The target is acylphosphatase from Drosophilinae: MMQPAEQIFSCGFELFGRVQGVCLRKQTRDLATMNQVRGWVMNTDEGTVKGQLEGTLPKVNVLKFWLLNIGSPRSIIERAEFTPTKEITSHNFSRFSIRYHNVAATKKAI

The starting antibody Fv, with heavy (H:) and light (L:) chains each numbered sequentially, is: VH: EVQLVQSGAEVKKPGESLKISCKGSGYIFTYYLMGWVRQMPGKGLEWMGYINPDDGTTRYSEKFKVQVTISADKSISTAYLQWSSLKASDTAMYYCARYPDDDDENVPIMVWGQGTLVTVSS VL: DIVMTQTPLSLSVTPGQPASISCRSSQSLLDSYQDSLLHWYLQKPGQSPQLLIYEASNRFSGVPDRFSGSGSGTDFTLKISRVEAEDVGVYYCMQSDALPLTFGQGTKVEIK

Here is the predicted structure of the unmutated complex.
Amino acid sequence: MMQPAEQIFSCGFELFGRVQGVCLRKQTRDLATMNQVRGWVMNTDEGTVKGQLEGTLPKVNVLKFWLLNIGSPRSIIERAEFTPTKEITSHNFSRFSIRYHNVAATKKAI
Amino acid sequence: EVQLVQSGAEVKKPGESLKISCKGSGYIFTYYLMGWVRQMPGKGLEWMGYINPDDGTTRYSEKFKVQVTISADKSISTAYLQWSSLKASDTAMYYCARYPDDDDENVPIMVWGQGTLVTVSS
Amino acid sequence: DIVMTQTPLSLSVTPGQPASISCRSSQSLLDSYQDSLLHWYLQKPGQSPQLLIYEASNRFSGVPDRFSGSGSGTDFTLKISRVEAEDVGVYYCMQSDALPLTFGQGTKVEIK
Repeated sequence: MMQPAEQIFSCGFELFGRVQGVCLRKQTRDLATMNQVRGWVMNTDEGTVKGQLEGTLPKVNVLKFWLLNIGSPRSIIERAEFTPTKEITSHNFSRFSIRYHNVAATKKAI
Repeated sequence: EVQLVQSGAEVKKPGESLKISCKGSGYIFTYYLMGWVRQMPGKGLEWMGYINPDDGTTRYSEKFKVQVTISADKSISTAYLQWSSLKASDTAMYYCARYPDDDDENVPIMVWGQGTLVTVSS
Repeated sequence: DIVMTQTPLSLSVTPGQPASISCRSSQSLLDSYQDSLLHWYLQKPGQSPQLLIYEASNRFSGVPDRFSGSGSGTDFTLKISRVEAEDVGVYYCMQSDALPLTFGQGTKVEIK
């Protein structure tokens, strides 16, 4: 039985440090798109960057390495947390996208 | 609890100068571009430009480039919109609006100030 | 400059009925990442604009699921499945594909 080259993997991440306001989300999308990695990336209310990677294992690992060790030029990634990388049966995402949350939503009630 | 709080309404005469303010709180001011949007009475929204408060870099809509100055004072987390000589046609509501990132201009504007009404009449 | 054209400019809706607003751009808003850089805002009476939908179809957090966006490239639609009194205001589409950022003319939505 031969391993198919088309195995799909999924991995979540969260980045800590100076990670917001430094173009980290845009550069993550650029790198992911170039490597055919799907998923998403988002700023959180806690000042972190969170996301999901979906692709072949070598390509997911390219993103994980960059997120752990490099980041955008103005970022300072003090810590990176990854969920266990796990195989999935089909893609959940059609591309890699930036997600936005409503940072003002906590004030819509009196 | 991100907030953008703008200075109060202004009533001015043509030829006068004016500087209105937008103070950001609940976030790190220098991490995000700050934009300005005009709404003339009974009209739609017009993007005027932005400033990167970290380094002072600005971009202007060509329509507004000569007419206004956008600036910021990061020590007090405040952005400004300024006219050297107001005209009656400057009568409008002016909103500051925060971008989601300091280097990306191709994104939705997410957080808006309450607006500053500027009335210019003789 | 990218021209954004909204139709209709005014809409009067019976409460609980659907509403549909169209936005057309003078050029494609599709970027190299396959995202359509078209966003929808609501300005309620006496208030600042608020983001409803970003990148054509993504509902911003806290926005009720009766709001949905669709379309790609040059033609976009905002739908409200059942209009409520709190949905009254002016709806704007906005493109972020090129500077200057440009808005549609607005669509005023009223309850009949």

All structures and binding effects described here are computed rather than measured.

The first design carries L:Y33L, replacing a CDR-L1 tyrosine that rests against target Arg29 and Thr33 and hydrogen-bonds to Asp30 (unprefixed residues are the target's). The predicted effect on binding is an impairment. The variant cannot be placed reliably on the target, so its contacts offer no explanation.

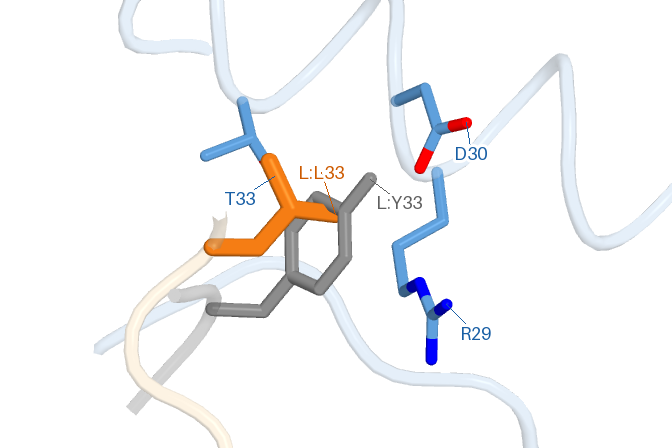
L:Y33L, with the old side chain in gray, the new one in orange and target Arg29, Asp30 and Thr33 in blue. The close-ups each come from a single predicted structure, whose polar contacts are dashed; the text follows the consensus of the predictions, so the two can differ.

H:P100D changes a CDR-H3 proline that touches Tyr100 and hydrogen-bonds through its backbone to Arg25. In this binder, the change greatly boosts predicted binding, and the design becomes the running best. H:Asp100 keeps the backbone bond and adds a salt bridge to Arg25, which already pairs with H:Asp101. Better charge matching around this helical arginine probably outweighs the contacts lost elsewhere.

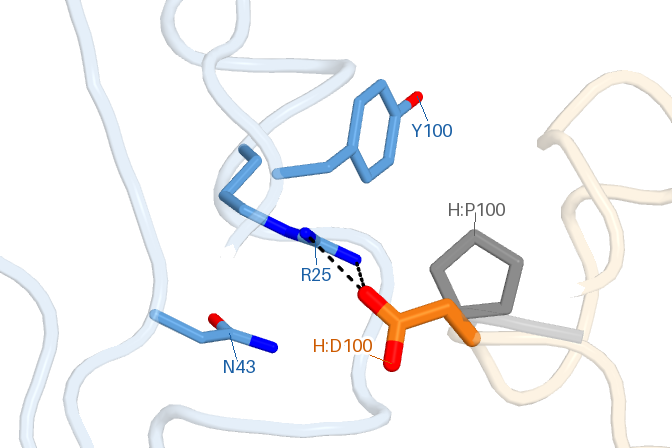
H:P100D with target Arg25, Asn43 and Tyr100.

L:Y33L is applied to the new background, where the tyrosine lies along Arg29, Asp30 and Thr33 and hydrogen-bonds to Asp30. Compared with the running best, the change is predicted to reduce affinity sharply. Leucine touches the same helix residues but has no hydroxyl for Asp30, which may contribute to the loss.

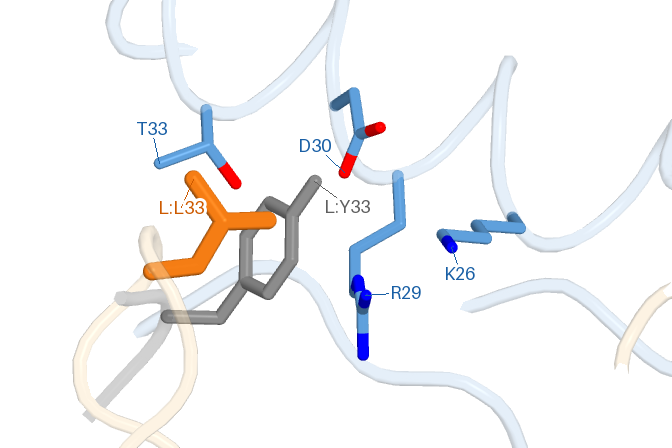
L:Y33L beside target Lys26, Arg29, Asp30 and Thr33.

L:S61H replaces a CDR-L2 serine that hydrogen-bonds to the backbone of Asn102. Modelled binding by this variant trails that of the running best. Histidine leans against His101 without making the Asn102 bond, apparently a poor exchange on this target loop.

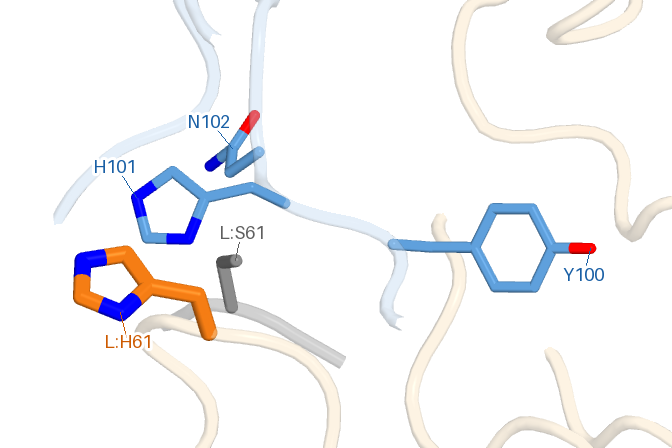
L:S61H with target Tyr100, His101 and Asn102.

L:S61E puts an acid in place of the same Asn102-bonded serine. The predicted result is a wash, and serine stays. L:Glu61 retains hydrogen bonding to Asn102 and also contacts and bonds to His101. Taken with the histidine variant, this suggests that the bond to the target backbone matters more than added contact with His101.

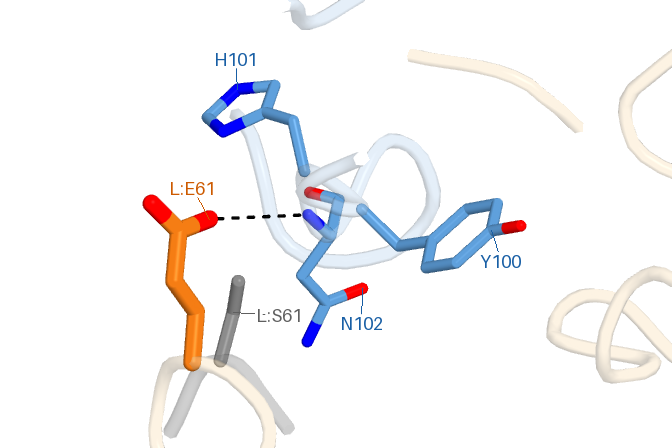
L:S61E with target Tyr100, His101 and Asn102.

H:D102N neutralizes a CDR-H3 aspartate that sits against Gly21 and Val22 and forms a salt bridge with Arg74. In this binder, the change leaves computed binding about the same and is not kept. Asparagine retains only the Gly21 contact, so the bridge from this position seems to contribute little, as is common for exposed ion pairs.

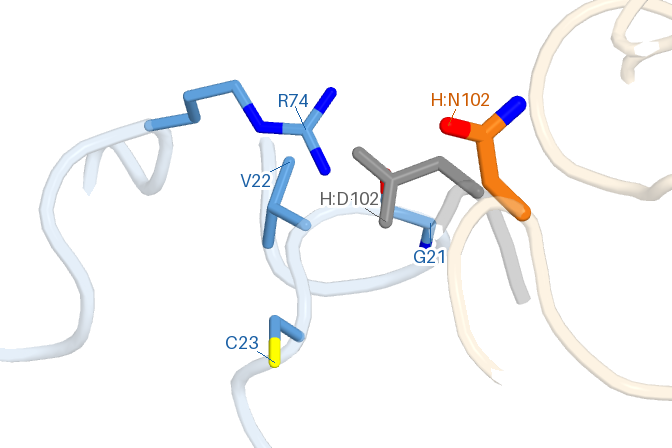
H:D102N near target Gly21, Val22, Cys23 and Arg74.

L:D35Y replaces a CDR-L1 aspartate that forms salt bridges with Arg29 and Arg95. Compared with the running best, it is predicted to enhance affinity, and it is carried forward. The binder shifts, and the tyrosine settles against Arg29, Arg95 and Phe96 while hydrogen-bonding to Thr33 and the Phe96 backbone. A large ring with a polar tip likely spans this helix and loop better than a short acid.

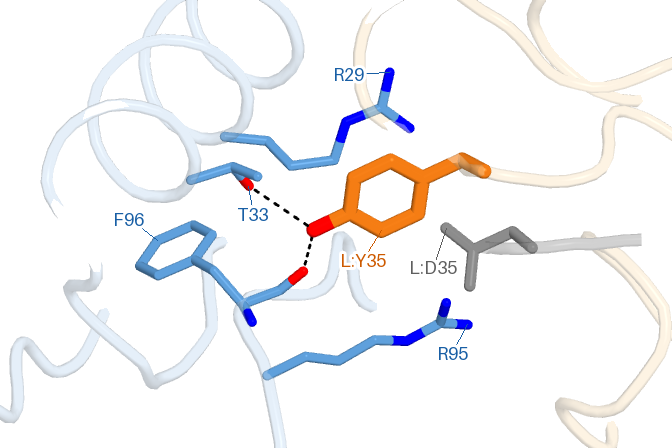
L:D35Y among target Arg29, Thr33, Arg95 and Phe96.

H:D100Y and L:Y35Q together replace the aspartate that pairs with Arg25 and touches Tyr100, and the tyrosine that links Thr33 to Phe96. Predicted binding by this variant falls far behind that of the running best. No dependable model of the complex emerges. Both changes remove residues favored earlier, but their effects cannot be separated.

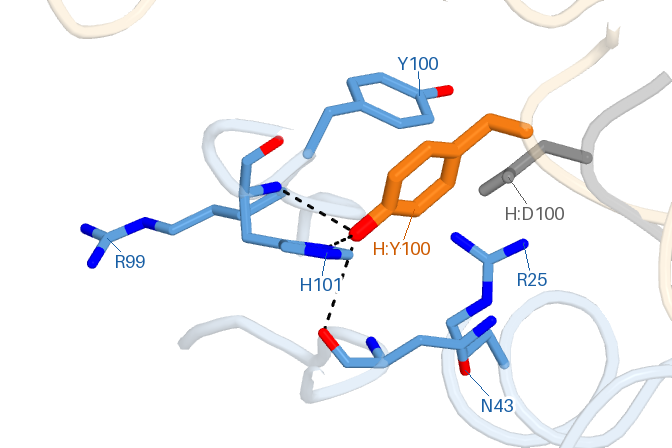
H:D100Y with target Arg25, Asn43, Arg99, Tyr100 and His101.

L:Y33L is now made alongside the retained L:Tyr35, in a complex where L:Tyr33 touches Asp30, Thr33 and Met34. The computed outcome is a large impairment. Leucine reaches only Asp30, and H:Ile28 loses contact with Thr106 and Lys107. Reduced coverage of the helix may be responsible in this background, where the tyrosine has no Asp30 hydrogen bond to lose.

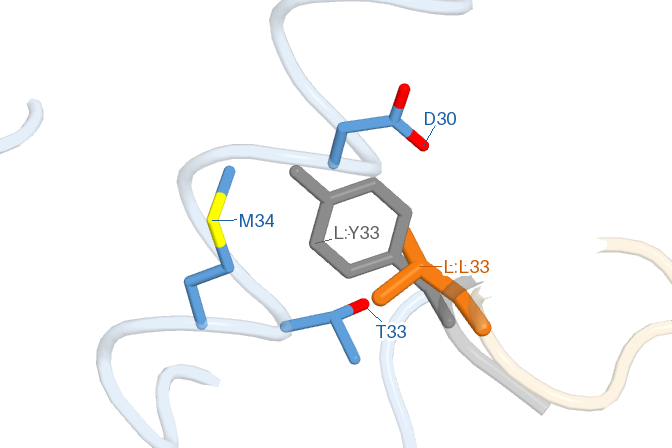
L:Y33L beside target Asp30, Thr33 and Met34.

H:D102L is combined with L:Y33L. The aspartate touches Gly21, shares a backbone hydrogen bond with it and pairs with Arg74, while the tyrosine covers Asp30, Thr33 and Met34. In this binder, the pair boosts predicted binding, and both changes enter the running best. H:Leu102 rests on Gly21, H:Asp103 takes over the backbone bond, and L:Leu33 now reaches the same residues as the tyrosine. Only H:D102L distinguishes this design from the preceding one, so it appears to drive the gain, perhaps by resettling CDR-H3. Its effect with L:Tyr33 present is untested.

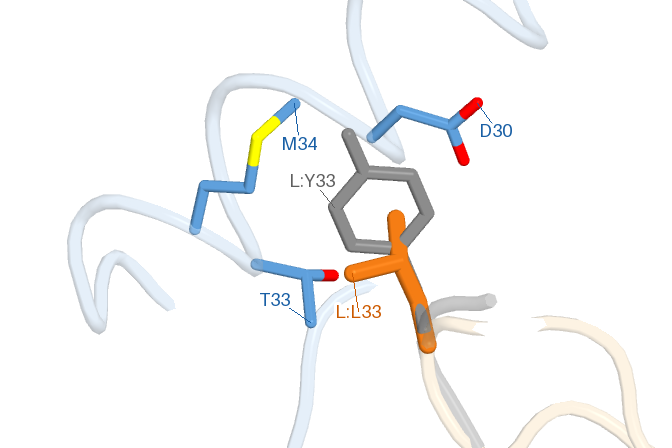
L:Y33L in the paired design, with target Asp30, Thr33 and Met34.

L:Y35K replaces the tyrosine that lies against Arg29, Thr33, Arg95 and Phe96 and bonds to Thr33 and the Phe96 backbone. Compared with the running best, it is predicted to reduce affinity greatly. Lysine keeps only the Arg29 contact. Lost packing and hydrogen bonds, together with a positive charge near the arginines, are the likely causes.

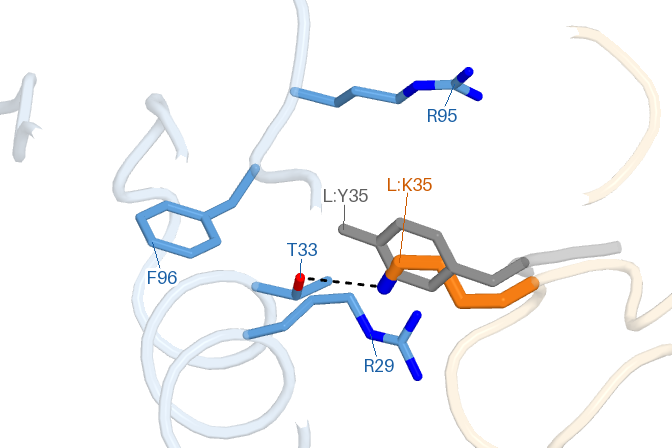
L:Y35K among target Arg29, Thr33, Arg95 and Phe96.

H:P108D changes a CDR-H3 proline that rests on Tyr100. Modelled binding by this variant trails that of the running best by a wide margin. Aspartate only grazes Tyr100, the binder moves, and H:Asp104 and H:Asn106 lose contacts with Lys26. A carboxylate probably fits poorly among the nonpolar side chains around the target ring.

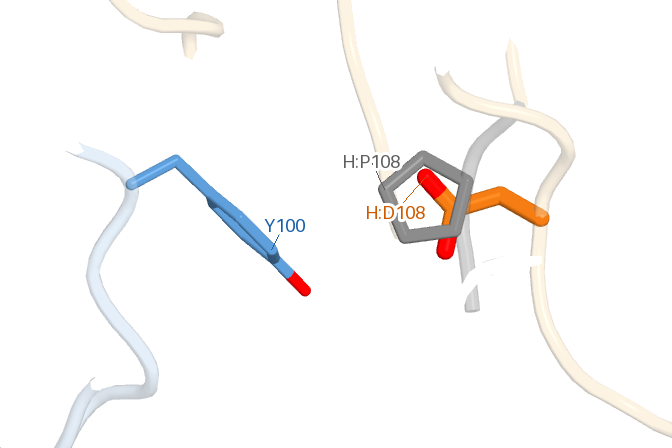
H:P108D next to target Tyr100.

H:Y31E and L:S61I replace, respectively, a CDR-H1 tyrosine lying against Arg18 and the serine bonded to the Asn102 backbone. The predicted effect is an impairment. H:Glu31 merely brushes Gln20 and Gly21, L:Ile61 touches His101 and Asn102 without a hydrogen bond, and L:Tyr54 loses its bond to the Tyr100 backbone. The missing Asn102 bond recalls L:S61H, but either change could be responsible.

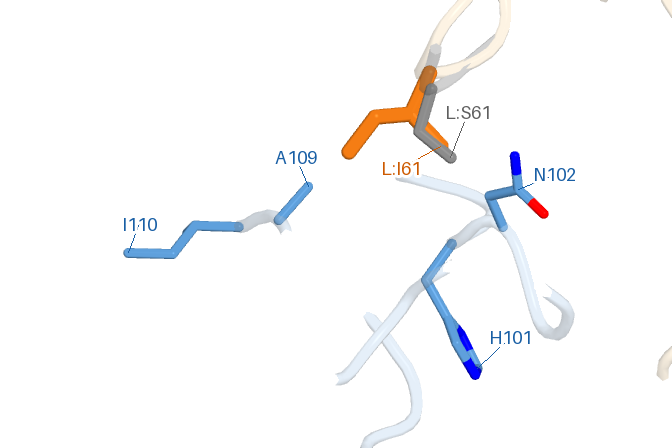
L:S61I with target His101, Asn102, Ala109 and Ile110.

H:D100P restores the starting proline in place of the aspartate that engages Arg25 and Tyr100. In this binder, the change strongly reduces expected binding. Proline preserves the backbone bond to Arg25 and the Tyr100 contact but cannot form the salt bridge, and H:Asp103 loses contacts with Gly21 and Val22. This supports the inference that negative charge matters here.

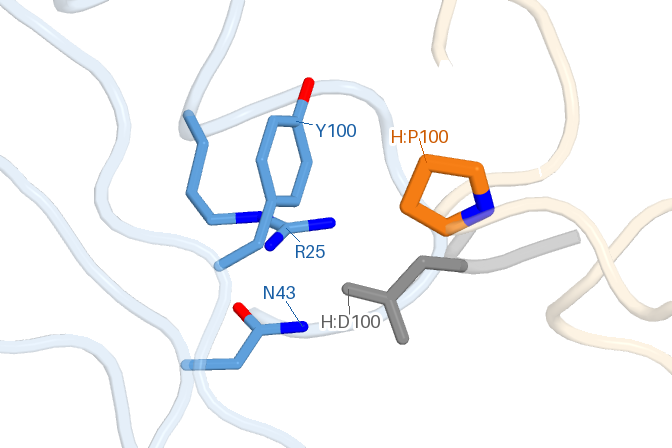
H:D100P with target Arg25, Asn43 and Tyr100.

H:P108I and L:A56V change the proline on Tyr100 and a CDR-L2 alanine that has no consistent target contact. Compared with the running best, the pair is predicted to roughly preserve affinity, and neither change is kept. H:Ile108 still lies against Tyr100, while L:Val56 gains no lasting contact. Another nonpolar side chain thus seems tolerated at H:108 despite lost contacts with Lys26 and Ile98, although neither change is tested alone.

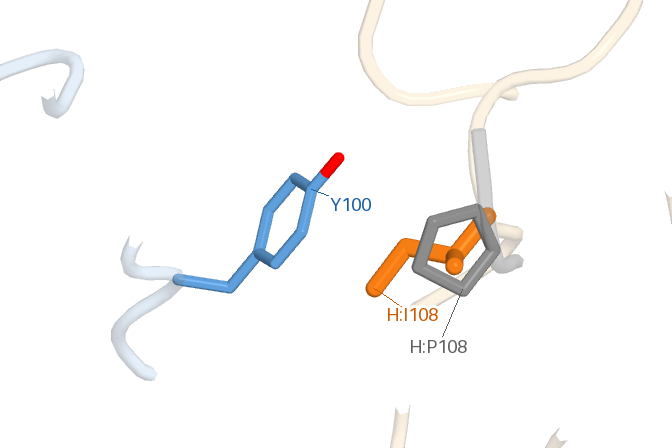
H:P108I next to target Tyr100.

The best design overall carries H:P100D, H:D102L, L:Y33L and L:D35Y. Its interface is modelled with confidence, and it is predicted to bind far better than the start. Its sequence is: VH: EVQLVQSGAEVKKPGESLKISCKGSGYIFTYYLMGWVRQMPGKGLEWMGYINPDDGTTRYSEKFKVQVTISADKSISTAYLQWSSLKASDTAMYYCARYDDLDDENVPIMVWGQGTLVTVSS VL: DIVMTQTPLSLSVTPGQPASISCRSSQSLLDSLQYSLLHWYLQKPGQSPQLLIYEASNRFSGVPDRFSGSGSGTDFTLKISRVEAEDVGVYYCMQSDALPLTFGQGTKVEIK

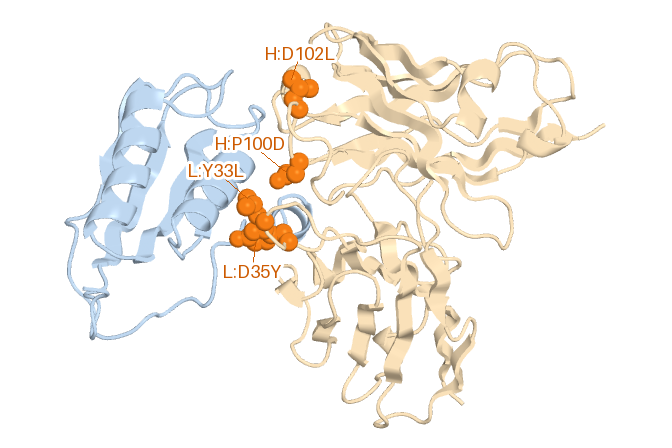
The final complex, with the target in pale blue, the binder in pale orange and side chains that differ from the start as orange spheres.

The predictions favor an acidic CDR-H3 facing the target's basic residues, most clearly aspartate at H:100 against Arg25. In the final model, H:Asp101, H:Asp103 and H:Asp104 also pair with Arg25, Arg74 and Lys26, respectively, though none is varied. A nearby arginine does not always call for an acid: leucine is favored at H:102, at least alongside L:Leu33, and tyrosine at L:35, where it packs and hydrogen-bonds between helix and loop. The models also prefer a nonpolar residue at H:108 against Tyr100, and a residue at L:61 that keeps the bond to the Asn102 backbone, as serine and glutamate do. They argue against proline at H:100, lysine at L:35, aspartate at H:108 and histidine at L:61. At L:33 they favor tyrosine whenever that position alone is changed, so the leucine in the best design should not be copied without H:D102L.